The target was phosphopantetheine adenylyltransferase from Spiroplasma.

Target sequence: MKAIFPGSFDPIHEGHINIIKKASLLFEKLYVIVSINLEKKEQGDIFERTKIVKTICADINPMIEVLTNDNRLTSKLAKELGANYIIRGLRNNNDLKYEMELAFANKKLNNNLETIFFIVDYGLTEISSTLLKQINQLKK

Starting nanobody, numbered sequentially along the chain: QLQLVESGGGLVQAGGSMRLSCAASRNISSFIVGWHRQAPGKQRELVAKIGGGRTYYADSVKGRFTISRDNTKNTVYLQMNSLKVEDTAVYYCAANDPEIFKGYWGQGTQVTVSS

Here is the predicted structure of the unmutated complex.
């Protein structure tokens, strides 16, 4: 099974790296796709961002392929690569609506493309005290 | 530190066969290991990998190339059959220690397939 992980990576951060590590062991092939962000007027040079991402990926797992996408729909690129899975990070409830809409749009454009969410560890501090107490009791 | 040293490259005629070897300086039995190639003017691409109970081959080499390993010798092999001119590249051995997410690269060996 092959997967793509698209993003602007502007800049790449620990949340991205955490997802890359997890996905790289789960799938036979992971493509990390460095894309332009059409919603930003100012963004770093895509080729410099790709070089940084390549360096990081080569250091943590050489089996990852890093590609640049400056002009194609993610769903079409996935089809060209033979990847049926798109990886996204989910940080909190505020992301959920947007990510579901994006997943639906990608599925409409490519019926074989499934979106898989990883819960992002980076920056989460809102575990309720009730849940923490329950977890601690069950760990006994 | 891990050192990876490739050998077995050279010149071969189209339709021929060649076996590449990658010797590791220490035990890599728990590592994911693989071969990349880089043709002139092209990006480096993953050709094959083995580890974690899985084997992967790029579509361009399926059925022609076989990756294998001998953990008692800390050695990884790439058997290349039915070679084509488009297989001409520098071939690199690579390894990943999945426990610490550390990658290692060999220096590369040239494979040239003549028509």
């Amino acid at each position: 099974m092959k997967a793509i992980f698209p993003g602007s990576f502007d800049p790449i951060h620990e949340g991205h790296i955490n997802i890359i590590k997890k996905a790289s062991l789960l799938f036979e092939k992971l493509y990390v796709i460095v894309s332009i962000n059409l919603e930003k007027k100012e963004q770093g040079d895509i080729f410099e961002r790709t070089k940084i991402v390549k360096t990081i990926c080569a250091d943590i797992n050489p089996m990852i392929e890093v590609l640049t996408n400056d002009n194609r729909l993610t769903s079409k690129l996935a089809k060209e690569l033979g990847a049926n899975y798109i990886i996204r990070g989910l940080r909190n409830n505020n992301d959920l609506k947007y990510e579901m809409e994006l997943a639906f749009a990608n599925k409409k454009l490519n019926n074989n493309l499934e979106t898989i969410f990883f819960i992002v560890d980076y920056g989460l501090t809102e575990i309720s005290s009730t849940l923490l107490k329950q977890i601690n009791q069950l760990k006994k | 530190q891990l050192q990876l040293v490739e050998s077995g490259g050279g010149l071969v005629q189209a339709g021929g066969s060649m076996r590449l070897s990658c010797a590791a300086s220490r035990n890599i039995s728990s590592f994911i290991v693989g071969w990349h190639r880089q043709a002139p003017g092209k990006q480096r691409e993953l050709v094959a990998k083995i580890g974690g109970g899985r084997t992967y081959y790029a579509d361009s080499v399926k059925g022609r190339f076989t990756i294998s390993r001998d953990n008692t010798k800390n050695t990884v092999y790439l058997q290349m059959n039915s070679l084509k001119v488009e297989d001409t590249a520098v071939y690199y051995c690579a390894a990943n220690d999945p426990e610490i997410f550390k990658g290692y690269w060999g220096q590369g060996t040239q494979v040239t397939v003549s028509s």

All structures and mutation effects described here were inferred from computed predictions, and none was measured.

The first design combined R54→W in the binder's CDR2 with N96→K in CDR3. R54 had hydrogen-bonded to the backbone of target L26, and N96 had rested against target N61. The predicted hold on the target was much looser, and the starting nanobody remained the parent. The variant had no reliable placement, so its contacts were unknown. Lysine may have brought a charge into a partly nonpolar site, or tryptophan may have been unable to replace arginine's backbone bond.

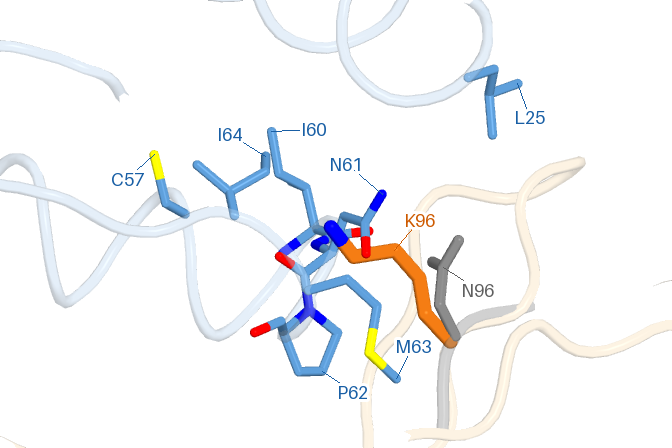
N96→K is overlaid on the parent's pose near target N61, P62 and M63, with the old side chain gray, the new one orange and target residues blue. Here and below, any dashes link polar atoms that lie close in one sampled model; the discussion ignores those that don't recur across predictions.

The second design carried I32→T in CDR1 with P98→E and I100→R in CDR3. I32 had grazed target L25 and M63, P98 had lain against L25, and I100 had made no lasting contact. Together the mutations were predicted to weaken binding greatly, and the parent was kept. No dependable complex emerged to explain why. Replacing three nonpolar residues, one of them a loop-stiffening proline, may have cost more than this interface could spare.

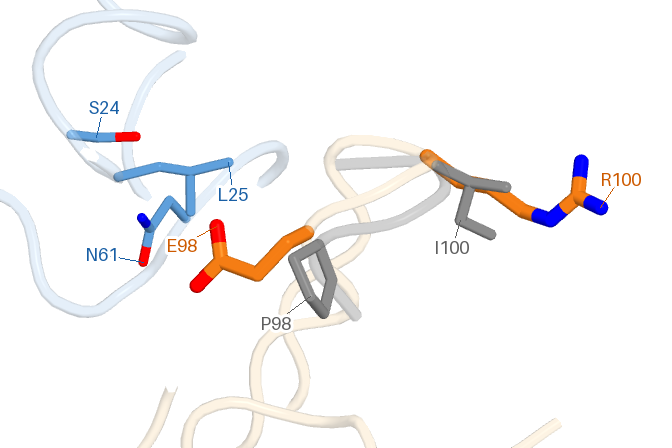
P98→E and I100→R are overlaid on the parent's pose beside target S24, L25 and N61.

Next came R54→H, A95→M and K102→L. In the parent, R54 bonded to the backbone of target L26, A95 lightly touched target P62 and M63, and K102 formed a salt bridge with target D59. By the prediction, this set probably impaired binding severely, and it was dropped. The binder's position became uncertain. Leucine could not have kept the salt bridge, histidine had less reach than arginine, and methionine needed more room than alanine, so any of them could have contributed.

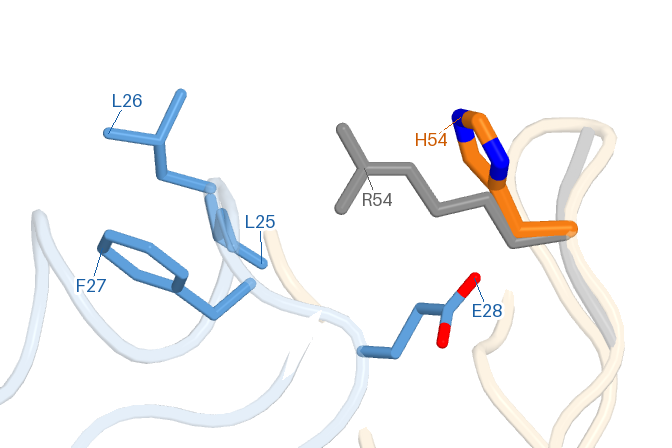
R54→H is shown on the parent's pose alongside target L25, L26, F27 and E28.

The fourth design paired P98→V with F101→L. Both original residues had contacted target L25, and the F101 ring had also lain against target K21 and I60. The computed effect on the interaction was strongly unfavorable, so the parent stood. Although both replacements were hydrophobic, no convincing bound arrangement was found. This suggested that shape mattered here, whether the broad face of phenylalanine or the backbone constraint of proline.

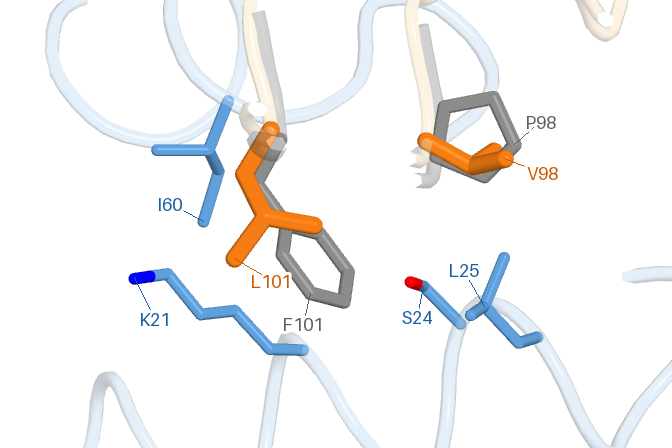
F101→L and P98→V are superimposed on the parent's pose near target K21, L25 and I60.

R54→Y and F101→D altered the arginine that bonded to the backbone of target L26 and the ring that sat among target K21, L25 and I60. These mutations in the binding loops heavily disfavored modelled binding, and neither was retained. There was no trustworthy pose to inspect. Aspartate might in principle have paired with target K21, but it was probably a poor substitute for a ring covering leucine and isoleucine. The tyrosine's share could not be separated.

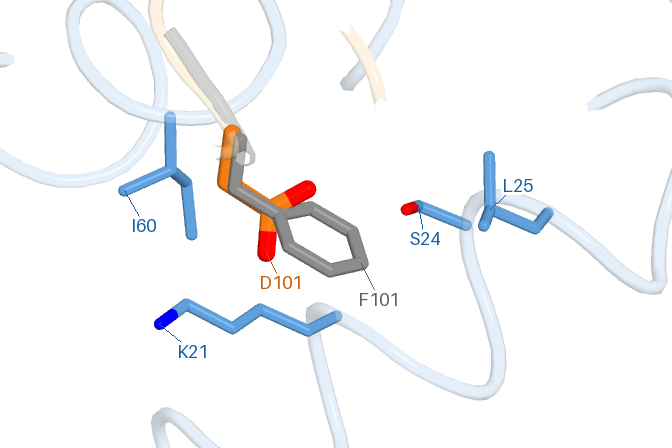
F101→D is placed on the parent's pose among target K21, S24, L25 and I60.

The sixth design made two mutations in CDR3, N96→F and E99→P. N96 had touched only target N61, while E99 had no consistent partner. The predicted grip became much tighter, and this design became the parent. F96 kept the contact with target N61 and extended to L25, P62 and M63, while binder R54 gained a hydrogen bond to the backbone of target L25. The ring plausibly filled a nonpolar space between the target's L25 helix and its N61–M63 loop, which asparagine had been too small and polar to use. P99 made no steady contact, but it may have helped by restraining CDR3, so the gain belonged to the pair.

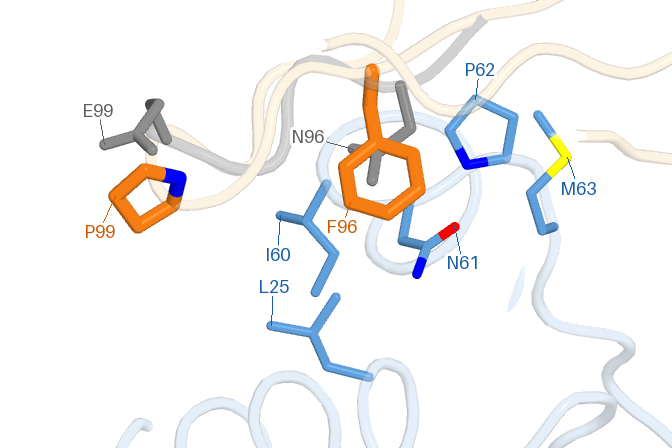
N96→F and E99→P are shown with target L25, I60, N61, P62 and M63.

On this parent, A95→Y, F96→Q and G103→N were tried together. A95 had brushed target P62 and M63, F96 had spanned target L25 and the N61–M63 loop, and G103 had shared a backbone-to-backbone hydrogen bond with target D59. The mutations sharply weakened predicted binding and were discarded. The complex was too uncertain to yield contacts. Glutamine probably gave up the ring's nonpolar packing, while larger side chains at 95 and 103 may have crowded the base of CDR3 or bent its backbone.

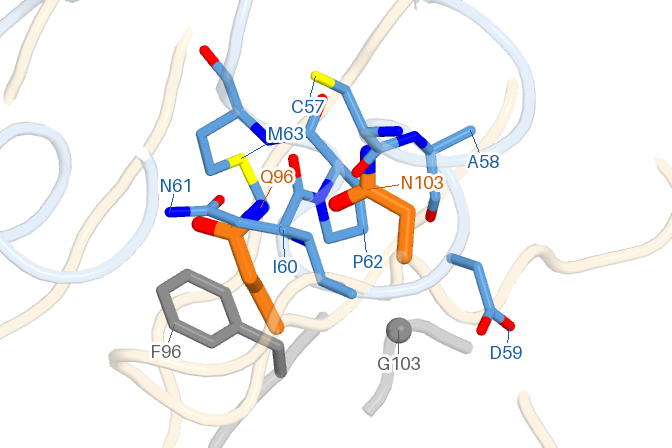
F96→Q and G103→N are overlaid on the parent's pose along target C57 through M63.

The eighth design combined I32→A, Y56→I and F96→Y. I32 had sat at the edge of target L25 and M63, Y56 in CDR2 had leaned on target E28 and K29, and F96 had covered target L25, N61, P62 and M63. Binding was probably much impaired, according to the prediction, and the parent was unchanged. No well-defined pose remained. The smaller residues at 32 and 56 may have thinned the packing, and the added hydroxyl at 96 may have fitted poorly.

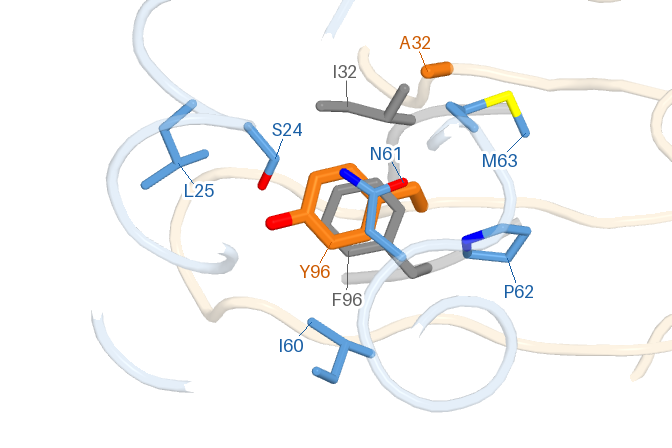
F96→Y and I32→A appear with target S24, L25 and I60 through M63.

P98→H and K102→V followed, replacing the proline against target L25 and the lysine paired with target D59. For the modelled interaction this was highly unfavorable, and the pair was not carried forward. The binder could not be placed with confidence. Valine, like the leucine tried earlier at 102, offered no charge to the target's aspartate, although histidine at 98 could also have disturbed the loop.

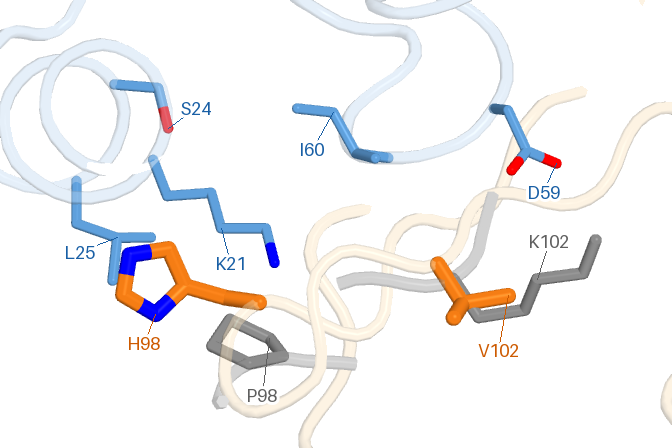
P98→H and K102→V are set on the parent's pose near target K21, L25, D59 and I60.

The tenth design paired R54→L with F96→Y. R54 had hydrogen-bonded to the backbone of target L25 and L26, and F96 had bridged target L25 and the N61–M63 loop. These interface mutations disfavored predicted binding, so the parent stayed. L54 lay against target E28 without the backbone bonds. Y96 still touched the loop and added a hydrogen bond to target N61, but it no longer reached L25. The new contacts apparently did not repay those lost. The setback was milder than in the eighth design, which hinted that I32→A or Y56→I had added to that earlier loss.

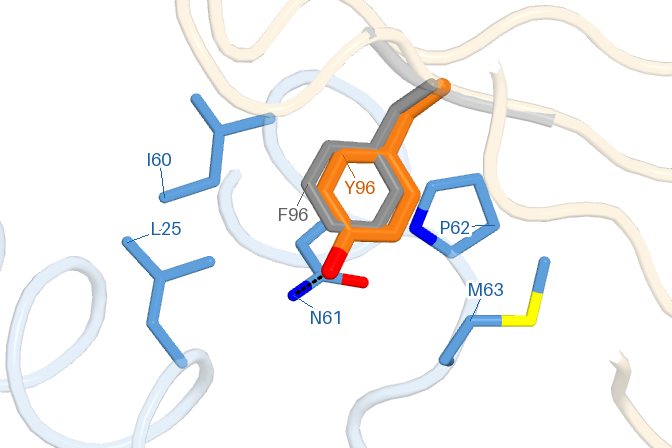
F96→Y is shown beside target L25, I60, N61, P62 and M63.

K49→Q, R54→N and K102→E changed three basic residues of the binder. K49 had bonded to the backbone of target E28 and lain against E28 and M63, R54 had bonded to the backbone of target L25 and L26, and K102 had paired with target D59. The expected hold was far looser, and the design was set aside. No credible complex was obtained. Shorter amide side chains may have failed to reach the target's backbone, and glutamate at 102 would likely have been repelled by target D59.

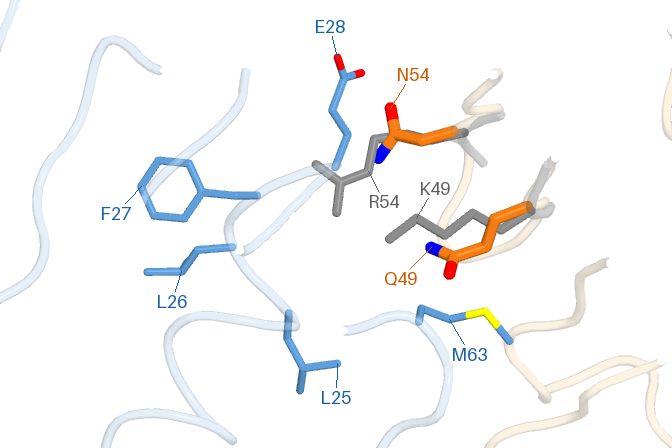
K49→Q and R54→N are overlaid on the parent's pose near target L25 through E28 and M63.

The twelfth design applied I32→T, P98→E and I100→R again, now alongside F96 and P99. As before, I32 had skimmed target L25 and M63, P98 had rested on L25, and I100 had lacked a stable contact. The mutations improved predicted binding, and this design became the parent. T32 settled against target M63, which binder F96 ceased to contact. E98 remained against target L25, presumably through its methylene groups, and R100 found no steady partner.

These small shifts did not clearly explain the gain. The same mutations had fared very poorly in the starting nanobody, so their effect depended on F96, P99 or both. One possibility was that a better-anchored CDR3 no longer needed proline at 98.

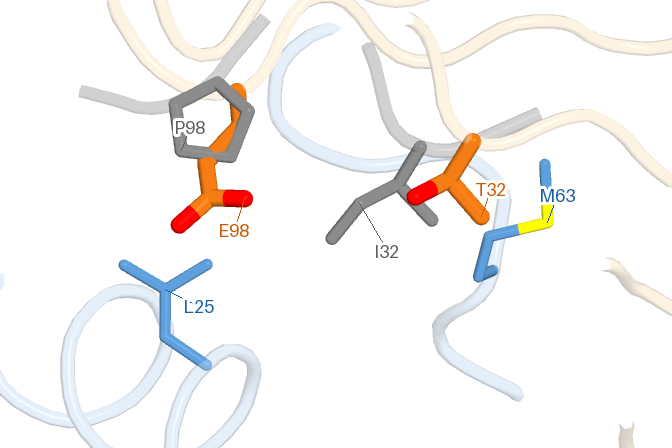
I32→T and P98→E are shown with target L25 and M63.

From that parent came G34→H in CDR1, with F96→W and F101→Y. G34 had only just reached target M63, F96 had contacted target L25, I60, N61 and P62, and F101 had contacted target K21, L25 and I60. The prediction was that these probably harmed binding a great deal, and none was kept. The binding geometry was unresolved. Every mutation added bulk around the same patch, so overcrowding was a reasonable inference, even though positions 96 and 101 stayed aromatic.

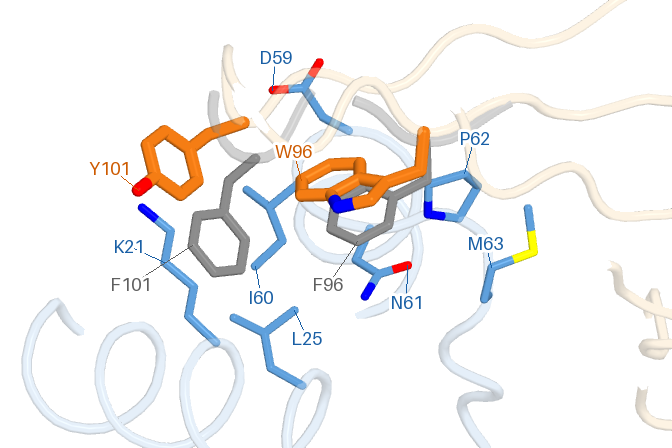
F96→W and F101→Y are laid on the parent's pose among target K21, L25 and D59 through M63.

Another design joined F96→I to two reversions, T32→I and E98→P. T32 had touched target M63, E98 had touched target L25, and F96 had reached from L25 to target I60, N61 and P62. The computed effect was unfavorable, and the parent was retained. I32 and P98 kept the contacts at their positions, and binder K49 regained its packing against target E28, but I96 touched only target N61. Isoleucine seemed too short to cover the surface that the ring had occupied, though the reversions may have shared in the loss.

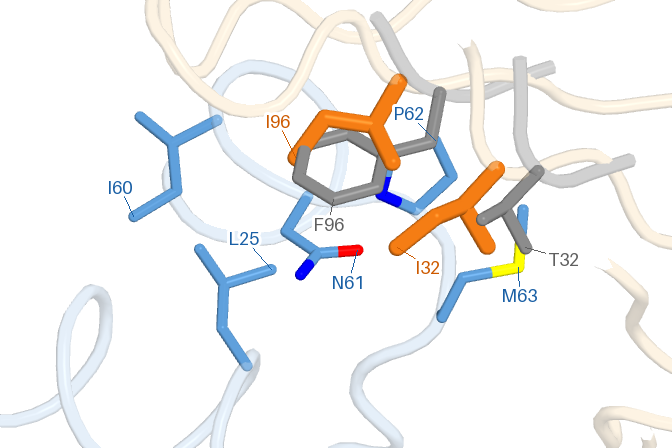
F96→I and T32→I appear beside target L25 and I60 through M63.

T32→Y, K49→R and E98→Y were then tried together. T32 and K49 had both rested against target M63, K49 had also bonded to the backbone of target E28, and E98 had lain on target L25. These mutations across the binding face strongly disfavored modelled binding, leaving the parent in place. No reliable pose was available. Larger residues at 32 and 49 may have competed for room around target M63, despite arginine preserving the charge, and an effect of Y98 could not be excluded.

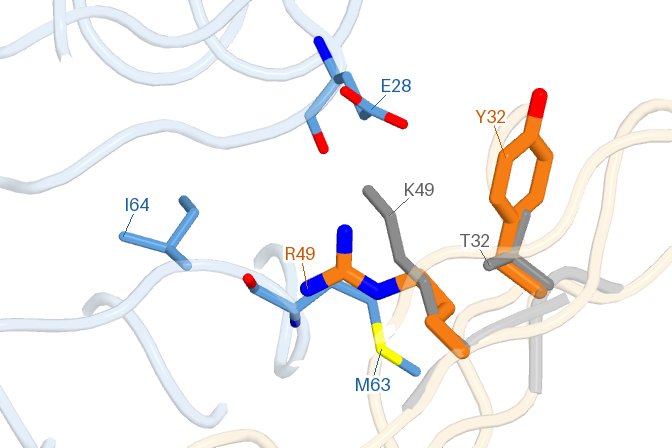
K49→R and T32→Y are overlaid on the parent's pose near target E28, M63 and I64.

The best design overall was the twelfth, carrying I32→T, N96→F, P98→E, E99→P and I100→R. Its predicted binding was far better than that of the starting nanobody, although confidence in its modelled interface was only moderate.

Final sequence: QLQLVESGGGLVQAGGSMRLSCAASRNISSFTVGWHRQAPGKQRELVAKIGGGRTYYADSVKGRFTISRDNTKNTVYLQMNSLKVEDTAVYYCAAFDEPRFKGYWGQGTQVTVSS

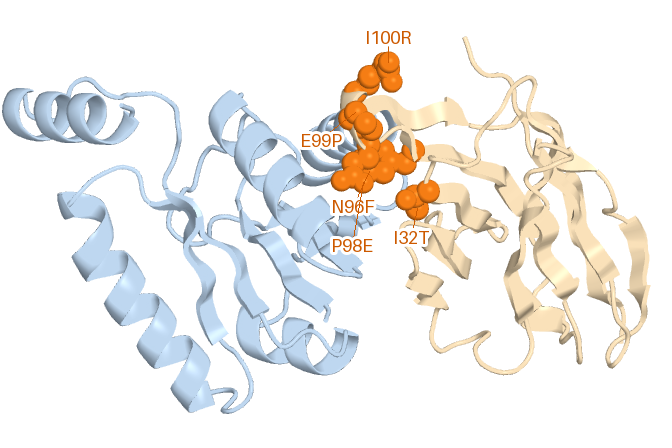
The whole final complex shows the target in pale blue and the binder in pale orange, with side chains that differ from the start as orange spheres.

The predictions favored a binder that covered target L25 and the I60–M63 stretch with closely fitting nonpolar side chains. Phenylalanine was preferred at binder positions 96 and 101. Every design that replaced either ring fared worse, though always with other mutations present. Around them, binder A94 and W105 lay against target P62, and binder T32, L46 and K49 lay against target M63. P99 was favored together with F96, and T32, E98 and R100 were favored as a group only once that pair was in place.

At the rim, the best design kept binder K49 bonded to the backbone of target E28, Y56 against target E28 and K29, and K102 and G103 engaging target D59 by charge and by backbone, respectively. Framework residues H36, Q43 and W105 hydrogen-bonded to target P62, K54 and A58, respectively, but were never varied. Binder R54 was not among the final contacts, yet no design that replaced it improved on its parent. The predictions argued against combinations that shrank, enlarged or added polarity to the two phenylalanines, put bulk at binder positions 32, 34, 95 or 103, or removed the positive charge facing target D59.